# A minibinder against a bacterial oxidized purine nucleoside triphosphate hydrolase

The starting design was a 76-residue minibinder, modelled with its first strand alongside a strand of the target, a bacterial oxidized purine nucleoside triphosphate hydrolase. Its three helices lay against the target's sheet. All structures and outcomes here are computed predictions, and none was measured in an assay.

Target sequence: MFILDEVKREVLLIRKKRGLGAGKINGPGGKIDPGETSLQCAIRETQEELGVTALDPVHHGELWFQFVDGLRMHVDVYVATAHEGEPVETDEAVPLWTPLHALPFDEMWADDIHWLERMLVEREKFLGRFVFDDDKMLTHEVKWG

Starting binder: RRYAAVSVSFKPSSPKRKRSGGGNVRFSFSAEDLEWFREAGWTEESVERQLRENAKDDPVARAFFQGLIDAYRAAQ

In silico complex, binder last:
């Protein structure tokens, strides 16, 4: 889930405190619970990690990750331009309002430079495919539209 | 169920890394692995392109994509 402040031209990111990618900067999110849609998951994880509720989120894309050690992830990506509540630090995340022109790609997963800025700025739908060896991206492919 | 927002579920049936003599790595792929790659949009042609263009200088990447190509061909 990516919450935009369109006036300030910022996106609400997190510094992840624990789990896969701890220490990296990400968007809020997590594993879908039994009986939950991906949209419901995105809203719930944003509430749990940051204490905010995204309003009317829109699906903007998908990410397909394969790690050479066997880990797989299929991610639905949502954007919201409105939210309720003020972001707070939780046990899982530190909130970071981040300018769209200064995204900290060197502290993010290596795929993000290939899709995140264009998706947030141009609101284009996308499909991304990636293979990783630990933190090293072995390949990337992004299709727009 | 494979839906997630920004992060995703773990799936235990994945390509297995194999050790070989001389320190080389090899990968094997099950039928379930191939189905996942097809759902993600990787075709035999796209994997061949990745091997040729993006993996030529990385031994782990070459082994991974070559293993996937071999598995696609064996499943025909």
């Amino acid at each position: 889930m990516f919450i935009l402040d369109e006036v300030k031209r910022e996106v609400l990111l997190i510094r992840k405190k624990r789990g896969l990618g701890a220490g990296k900067i990400n968007g809020p999110g997590g594993k879908i619970d039994p009986g939950e849609t991906s949209l419901q998951c995105a809203i719930r994880e944003t509430q749990e990690e940051l204490g905010v509720t995204a309003l009317d989120p829109v699906h903007h894309g998908e990410l397909w990750f394969q790690f050479v050690d066997g880990l797989r992830m299929h991610v639905d990506v949502y954007v919201a331009t409105a939210h309720e509540g003020e972001p707070v630090e939780t046990d899982e995340a530190v909130p970071l309002w981040t300018p769209l022109h200064a995204l900290p790609f060197d502290e993010m997963w290596a795929d993000d430079i290939h899709w995140l800025e264009r998706m947030l700025v141009e609101r284009e739908k996308f499909l991304g495919r990636f293979v990783f060896d630990d933190d090293k991206m072995l390949t990337h492919e992004v299709k727009w539209g | 169920r494979r839906y997630a927002a920004v992060s995703v579920s773990f799936k235990p049936s994945s390509p297995k890394r194999k050790r070989s003599g001389g320190g080389n790595v090899r990968f094997s792929f099950s039928a379930e692995d191939l189905e996942w790659f097809r759902e993600a949009g990787w075709t035999e042609e796209s994997v061949e392109r990745q091997l040729r263009e993006n993996a030529k200088d990385d031994p782990v990447a070459r082994a991974f994509f070559q293993g996937l190509i071999d598995a696609y061909r064996a499943a025909q």

Each step made one or two substitutions in the best design so far, and only predicted gains were carried forward.

## The first helix and the region around the strand

Step 1 changed binder Phe37 to Glu and Gly41 to Leu. Phe37, in the first helix, rested on target Gln66, while Gly41, in the following loop, grazed target Arg129. The pair was predicted to be deleterious, and no reliable pose emerged. Lost aromatic packing or a crowded turn could have been responsible.

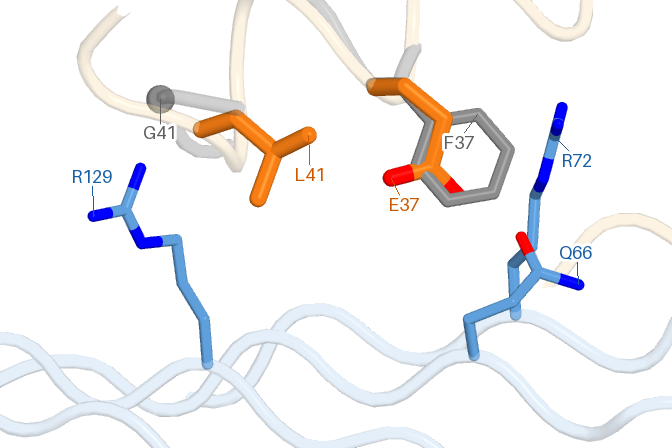
Phe37 to Glu and Gly41 to Leu, with old side chains gray, new ones orange, and target Gln66, Arg72 and Arg129 blue. Dashes in these pictures mark polar contacts in a single prediction; the discussion ignores those that don't recur across predictions.

Step 2 changed Lys11 to Gln in the binder's strand, where the lysine lay against the similarly charged target Arg72. The predicted effect was neutral. Gln11 still touched Arg72 and made a backbone hydrogen bond with target Gly70, so the repulsion had probably cost little.

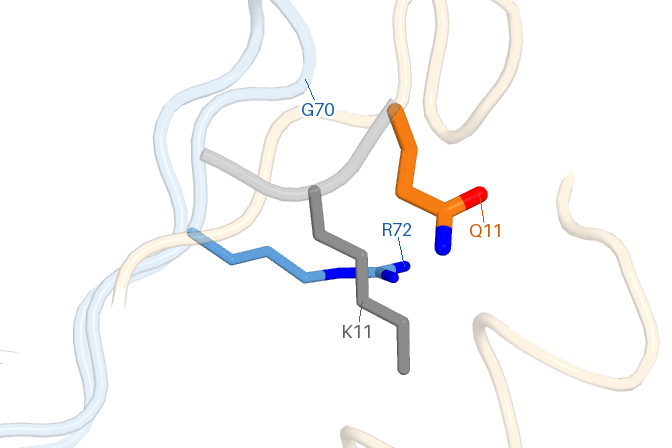
Lys11 to Gln, overlaid near target Gly70 and Arg72.

Step 3 combined Ser14 to Tyr with Arg49 to Glu. The binder's loop serine only brushed target Gln66, Gly70 and Arg72, while Arg49, in the second helix, formed a salt bridge with target Glu141. Predicted affinity rose, and both substitutions were kept. In a shifted pose, Tyr14 lay on target Leu71 and Glu49 had no steady partner. The ring may have added useful packing, though its effect was not isolated.

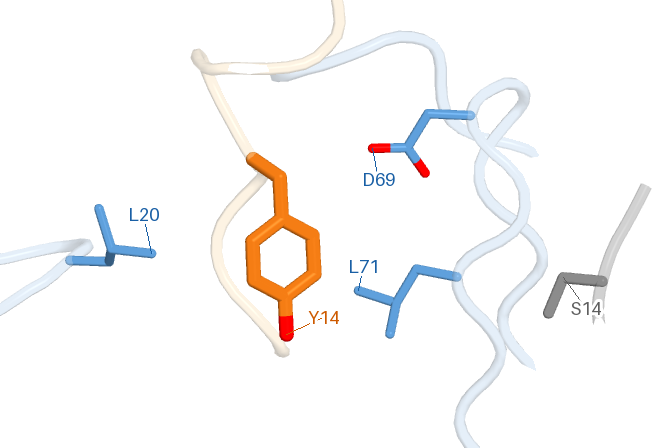
Ser14 to Tyr, overlaid near target Leu20, Asp69 and Leu71.

Step 4 changed Ala5 to Glu and Asp33 to Ala. Binder Ala5 paired through its backbone with target His74 and Asp76 and touched Val75, while Asp33, in the first helix, formed a salt bridge with target Arg72. A large predicted loss followed, with no dependable pose. Charge in a snug strand position, the missing salt bridge, or both might explain it.

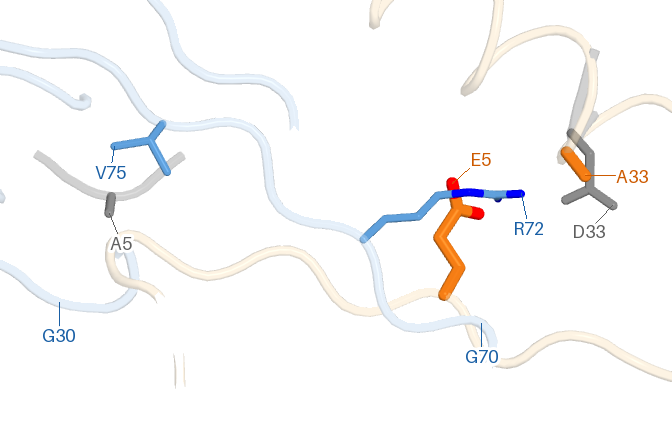
Ala5 to Glu and Asp33 to Ala, laid onto the earlier pose beside target Gly30, Gly70, Arg72 and Val75.

## The second and third helices

Step 5 changed Asn54 to Gln in the second helix, where asparagine scarcely reached target Leu138 and Thr139. This was predicted to strengthen binding greatly, and it was kept. The pose shifted, and Gln54 lay against Thr139 and hydrogen bonded to the backbone and side chain of target His140. The extra methylene probably brought the amide within reach.

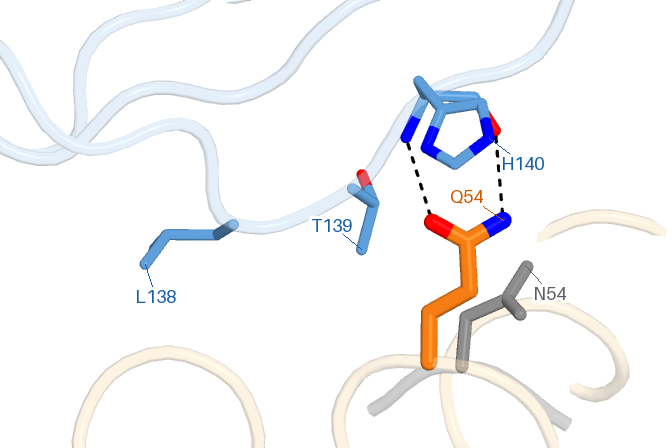
Asn54 to Gln beside target Leu138, Thr139 and His140.

Step 6 returned Glu49 to Arg and changed Phe65 to Thr. Binder Glu49 lacked a stable contact, while Phe65, in the third helix, covered target Val131 and Thr139. The pair was predicted to be beneficial and joined the best design so far. Arg49 regained its salt bridge with target Glu141, whereas Thr65 only skimmed Thr139. The charge pairing may have outweighed the lost packing, but neither substitution was tried alone.

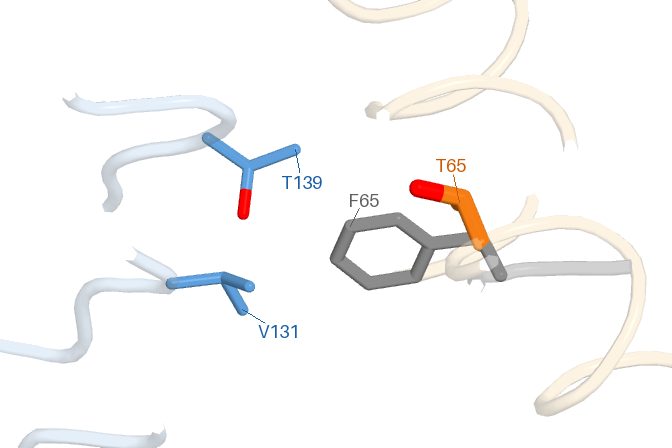
Phe65 to Thr beside target Val131 and Thr139.

Step 7 changed Gln50 to His in the second helix. The glutamine touched target Thr139 and hydrogen bonded to Glu141. Predicted affinity fell sharply. His50 met Glu141 without that bond, and binder Gln54 also lost a hydrogen bond to target His140. A rigid ring apparently fitted this polar network less well than a flexible amide.

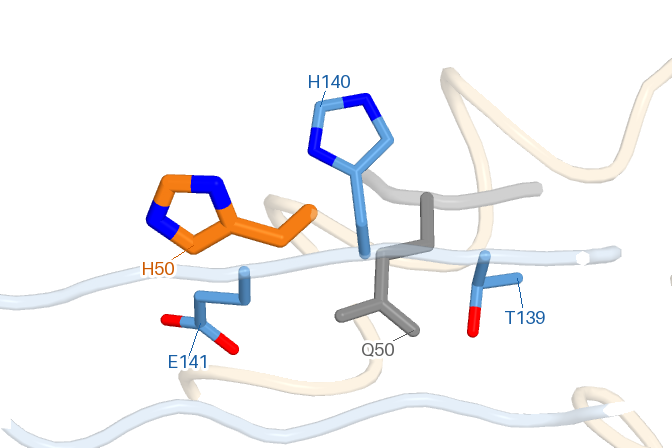
Gln50 to His beside target Thr139, His140 and Glu141.

## Strand and helix contacts with the sheet

Step 8 changed Ala5 to Phe. By then the alanine sat against target Ile32, Ser38 and Cys41, with a backbone bond to Asp76. Predicted binding was essentially unchanged. Phe5 contacted target Ile32 and His74 and bonded to the His74 backbone, suggesting that the strand could adjust to an uncharged, bulky residue.

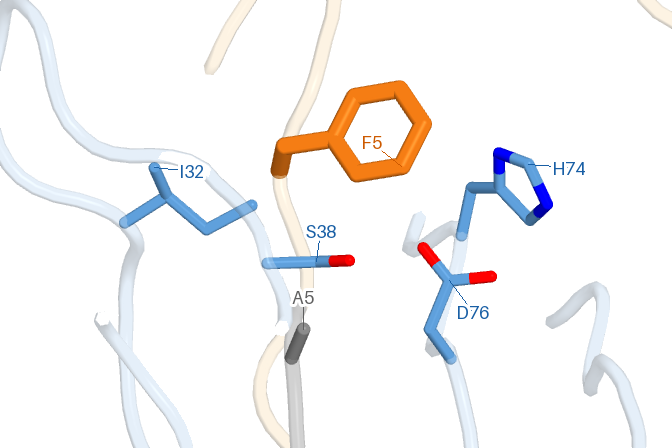
Ala5 to Phe, overlaid near target Ile32, Ser38, His74 and Asp76.

Step 9 changed Ala61 to Lys, where the binder's third helix met target Leu138. It was predicted to be strongly deleterious, and the binder could not be placed with confidence. A long, charged side chain probably did not fit this close hydrophobic contact.

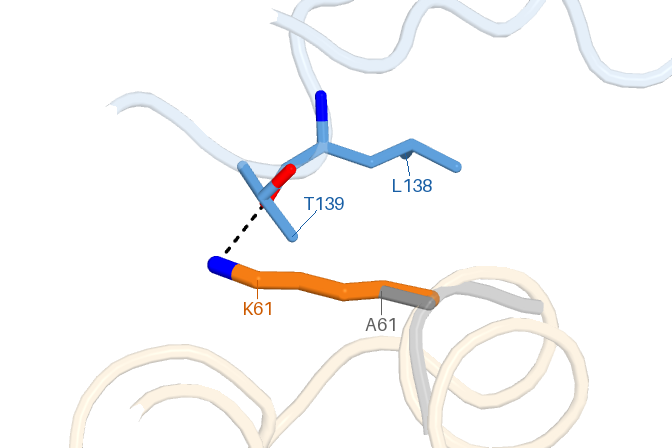
Ala61 to Lys beside target Leu138 and Thr139.

Step 10 reverted Gln54 to Asn. The glutamine lay against target Thr139 and His140, bonding to the latter's backbone and side chain. The result was a predicted loss. Asn54 retained only the bond to the backbone, which again suggested that reach mattered.

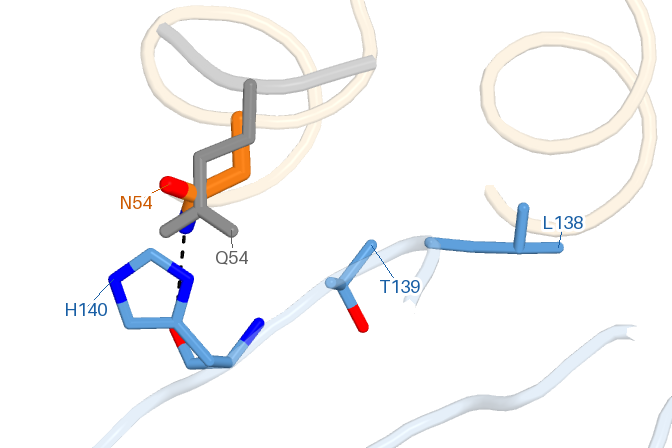
Gln54 to Asn beside target Leu138, Thr139 and His140.

## The amino terminus and the strand

Step 11 changed Lys11 to His, at a position now only glancing off target Gly70 and Arg72. Predicted affinity held steady. His11 made similarly faint contacts, consistent with a side chain that contributed little.

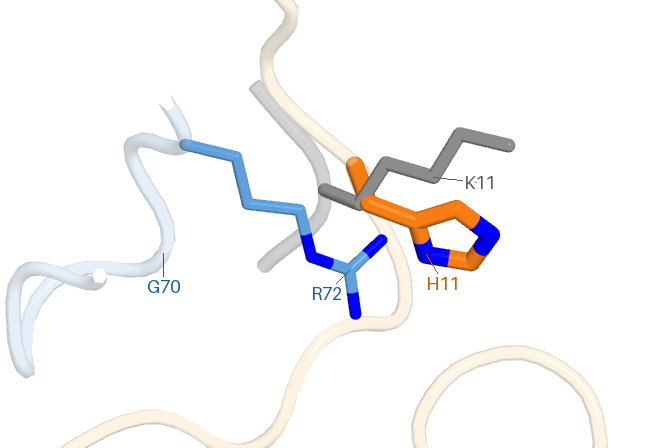
Lys11 to His beside target Gly70 and Arg72.

Step 12 paired Arg2 to Ala with Phe10 to Tyr. Binder Arg2 touched target Phe65 and Trp109 and formed salt bridges with Asp111 and Asp112, while binder Phe10 lay over target Asp69, Gly70 and Leu71. Together they were predicted to be neutral. Ala2 merely grazed target Ile32, and Tyr10 stayed on Gly70 and Leu71. The contacts did not explain why losing the salt bridges was tolerated.

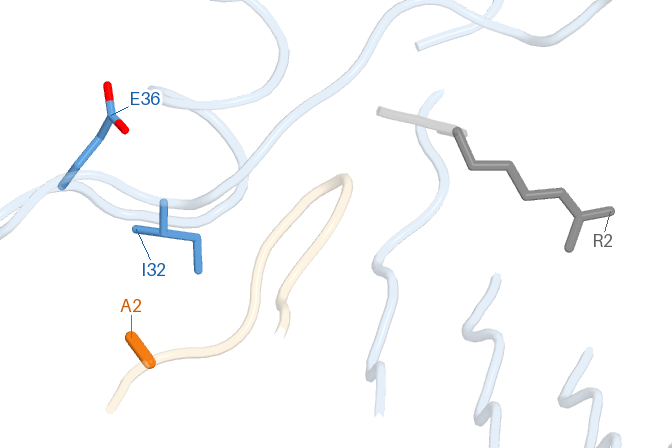
Arg2 to Ala, overlaid near target Ile32 and Glu36.

Step 13 changed Tyr3 to Phe and Val8 to Ile. Binder Tyr3 nestled among target Phe2, Leu63, Val75 and Trp115, with hydrogen bonds to Gly30 and Asp112, while Val8 touched target Met73. There was no clear predicted gain or loss. Both new residues made only light contact, so the original interactions may have been dispensable.

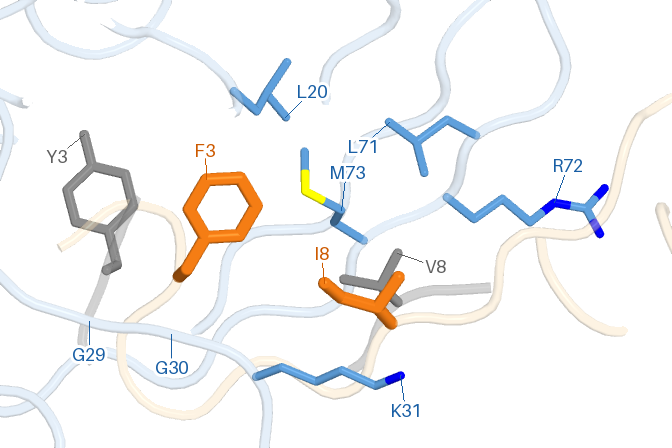
Tyr3 to Phe and Val8 to Ile, with target residues including Gly29, Lys31, Leu71 and Met73.

Step 14 changed Val8 to Ser at the same contact with target Met73. This was predicted to be neutral. Ser8 had no lasting contact, suggesting that the strand relied more on backbone pairing than on this side chain.

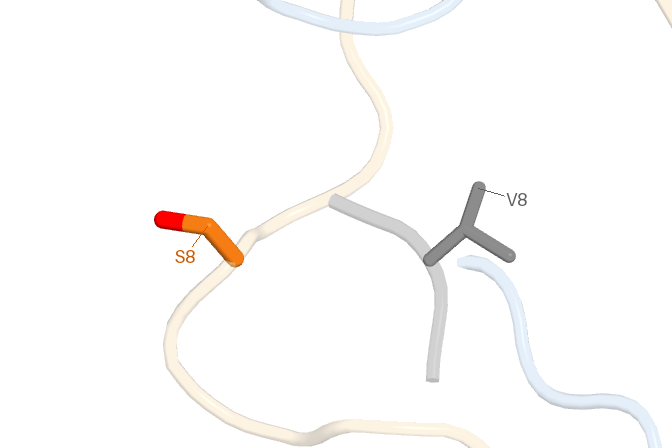
Val8 to Ser, overlaid, with no target residue close enough to be drawn.

## Side chains of the helices and loops

Step 15 changed Ala55 to Leu and Phe64 to Val. Ala55, in the second helix, lightly touched target Thr139, and Phe64, in the third, spanned target Gln66, Val68 and Val131. The pair was predicted to weaken binding greatly. Leu55 found no steady partner, and Val64 hardly reached the two target valines. Losing the ring's coverage was a plausible cause, although Leu55 could have contributed.

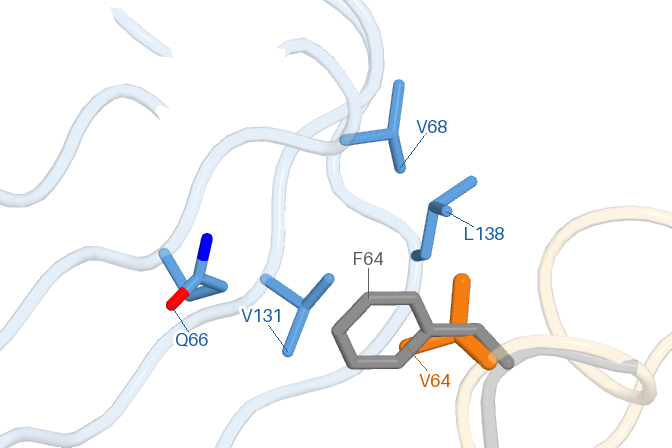
Phe64 to Val beside target Gln66, Val68, Val131 and Leu138.

Step 16 changed Ala4 to Phe and Tyr14 to Ile, both in binder loops. Ala4 touched target Ala42 and Tyr78 and made a backbone bond with Pro28. Tyr14 hydrogen bonded to target Gln66 and covered Val68, Asp69 and Gly70. Predicted affinity stayed about level. Phe4 added contacts with target Gly29 and Asp76 and moved its backbone bond to Gly30, while Ile14 kept only Gly70. The effects may have cancelled, or both may have been small.

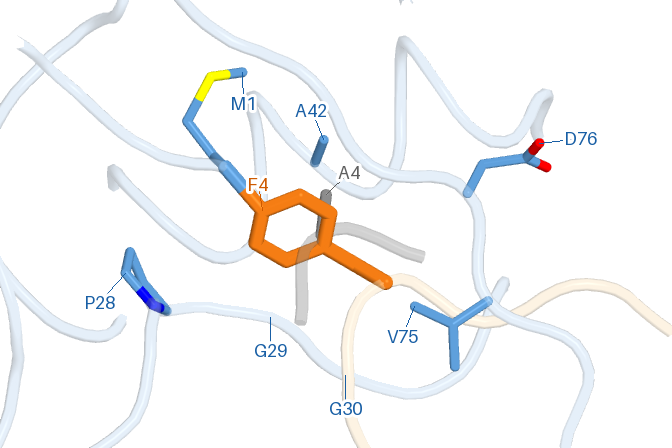
Ala4 to Phe, with target residues including Pro28, Gly29, Gly30, Ala42 and Asp76.

Step 17 changed Gln54 to Met and Phe64 to Leu. Binder Gln54 touched target Thr139 and hydrogen bonded to His140, while Phe64 rested on target Gln66, Val68 and Val131. The predicted loss was large. Met54 preserved the packing without the hydrogen bonds, and Leu64 only brushed Gln66 and Val131. Either deficit could have been responsible.

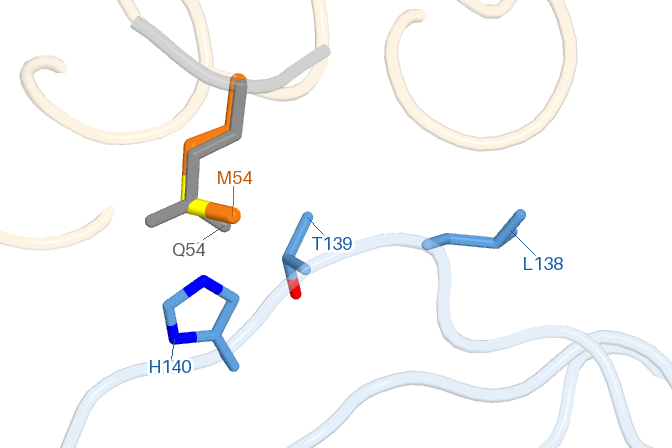
Gln54 to Met beside target Leu138, Thr139 and His140.

## The whole interface

The best design overall came from step 6, with a large predicted gain over the start. It carried Ser14 to Tyr, Asn54 to Gln and Phe65 to Thr, with Arg49 back in place, and its interface was modelled with confidence.

Final binder: RRYAAVSVSFKPSYPKRKRSGGGNVRFSFSAEDLEWFREAGWTEESVERQLREQAKDDPVARAFTQGLIDAYRAAQ

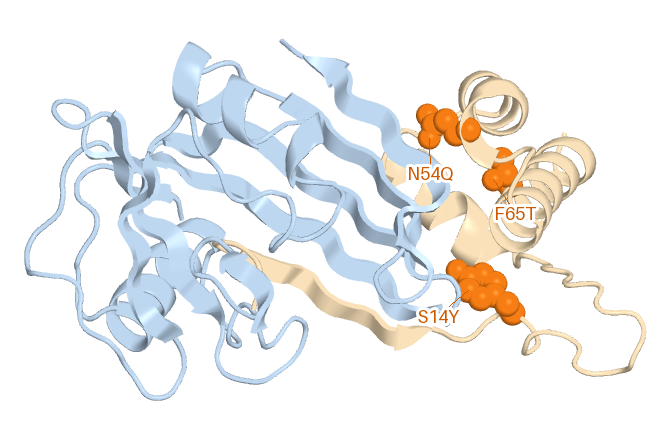
The final complex, with the target pale blue, the binder pale orange, and side chains that differ from the start as orange spheres.

The predictions most clearly favored a close fit to the target strand from Leu138 to Glu141. Single substitutions supported glutamine at binder position 54 to reach target His140, glutamine at 50 to bond with target Glu141, and a small, nonpolar alanine at 61 against target Leu138. Paired substitutions gave less certain support for binder Phe64 over target Val68 and Val131, Arg49 opposite target Glu141, and retaining Asp33, Phe37 and Gly41 in and just after the first helix.

The binder's strand paired with the target through its backbone, and its side chains were more forgiving: positions 5, 8 and 11 accepted uncharged replacements with little predicted change. The predictions argued against shortening Gln54, putting histidine at 50 or putting lysine at 61, and, more tentatively, against removing the amide at 54, losing the ring at 64 or adding a negative charge at 5.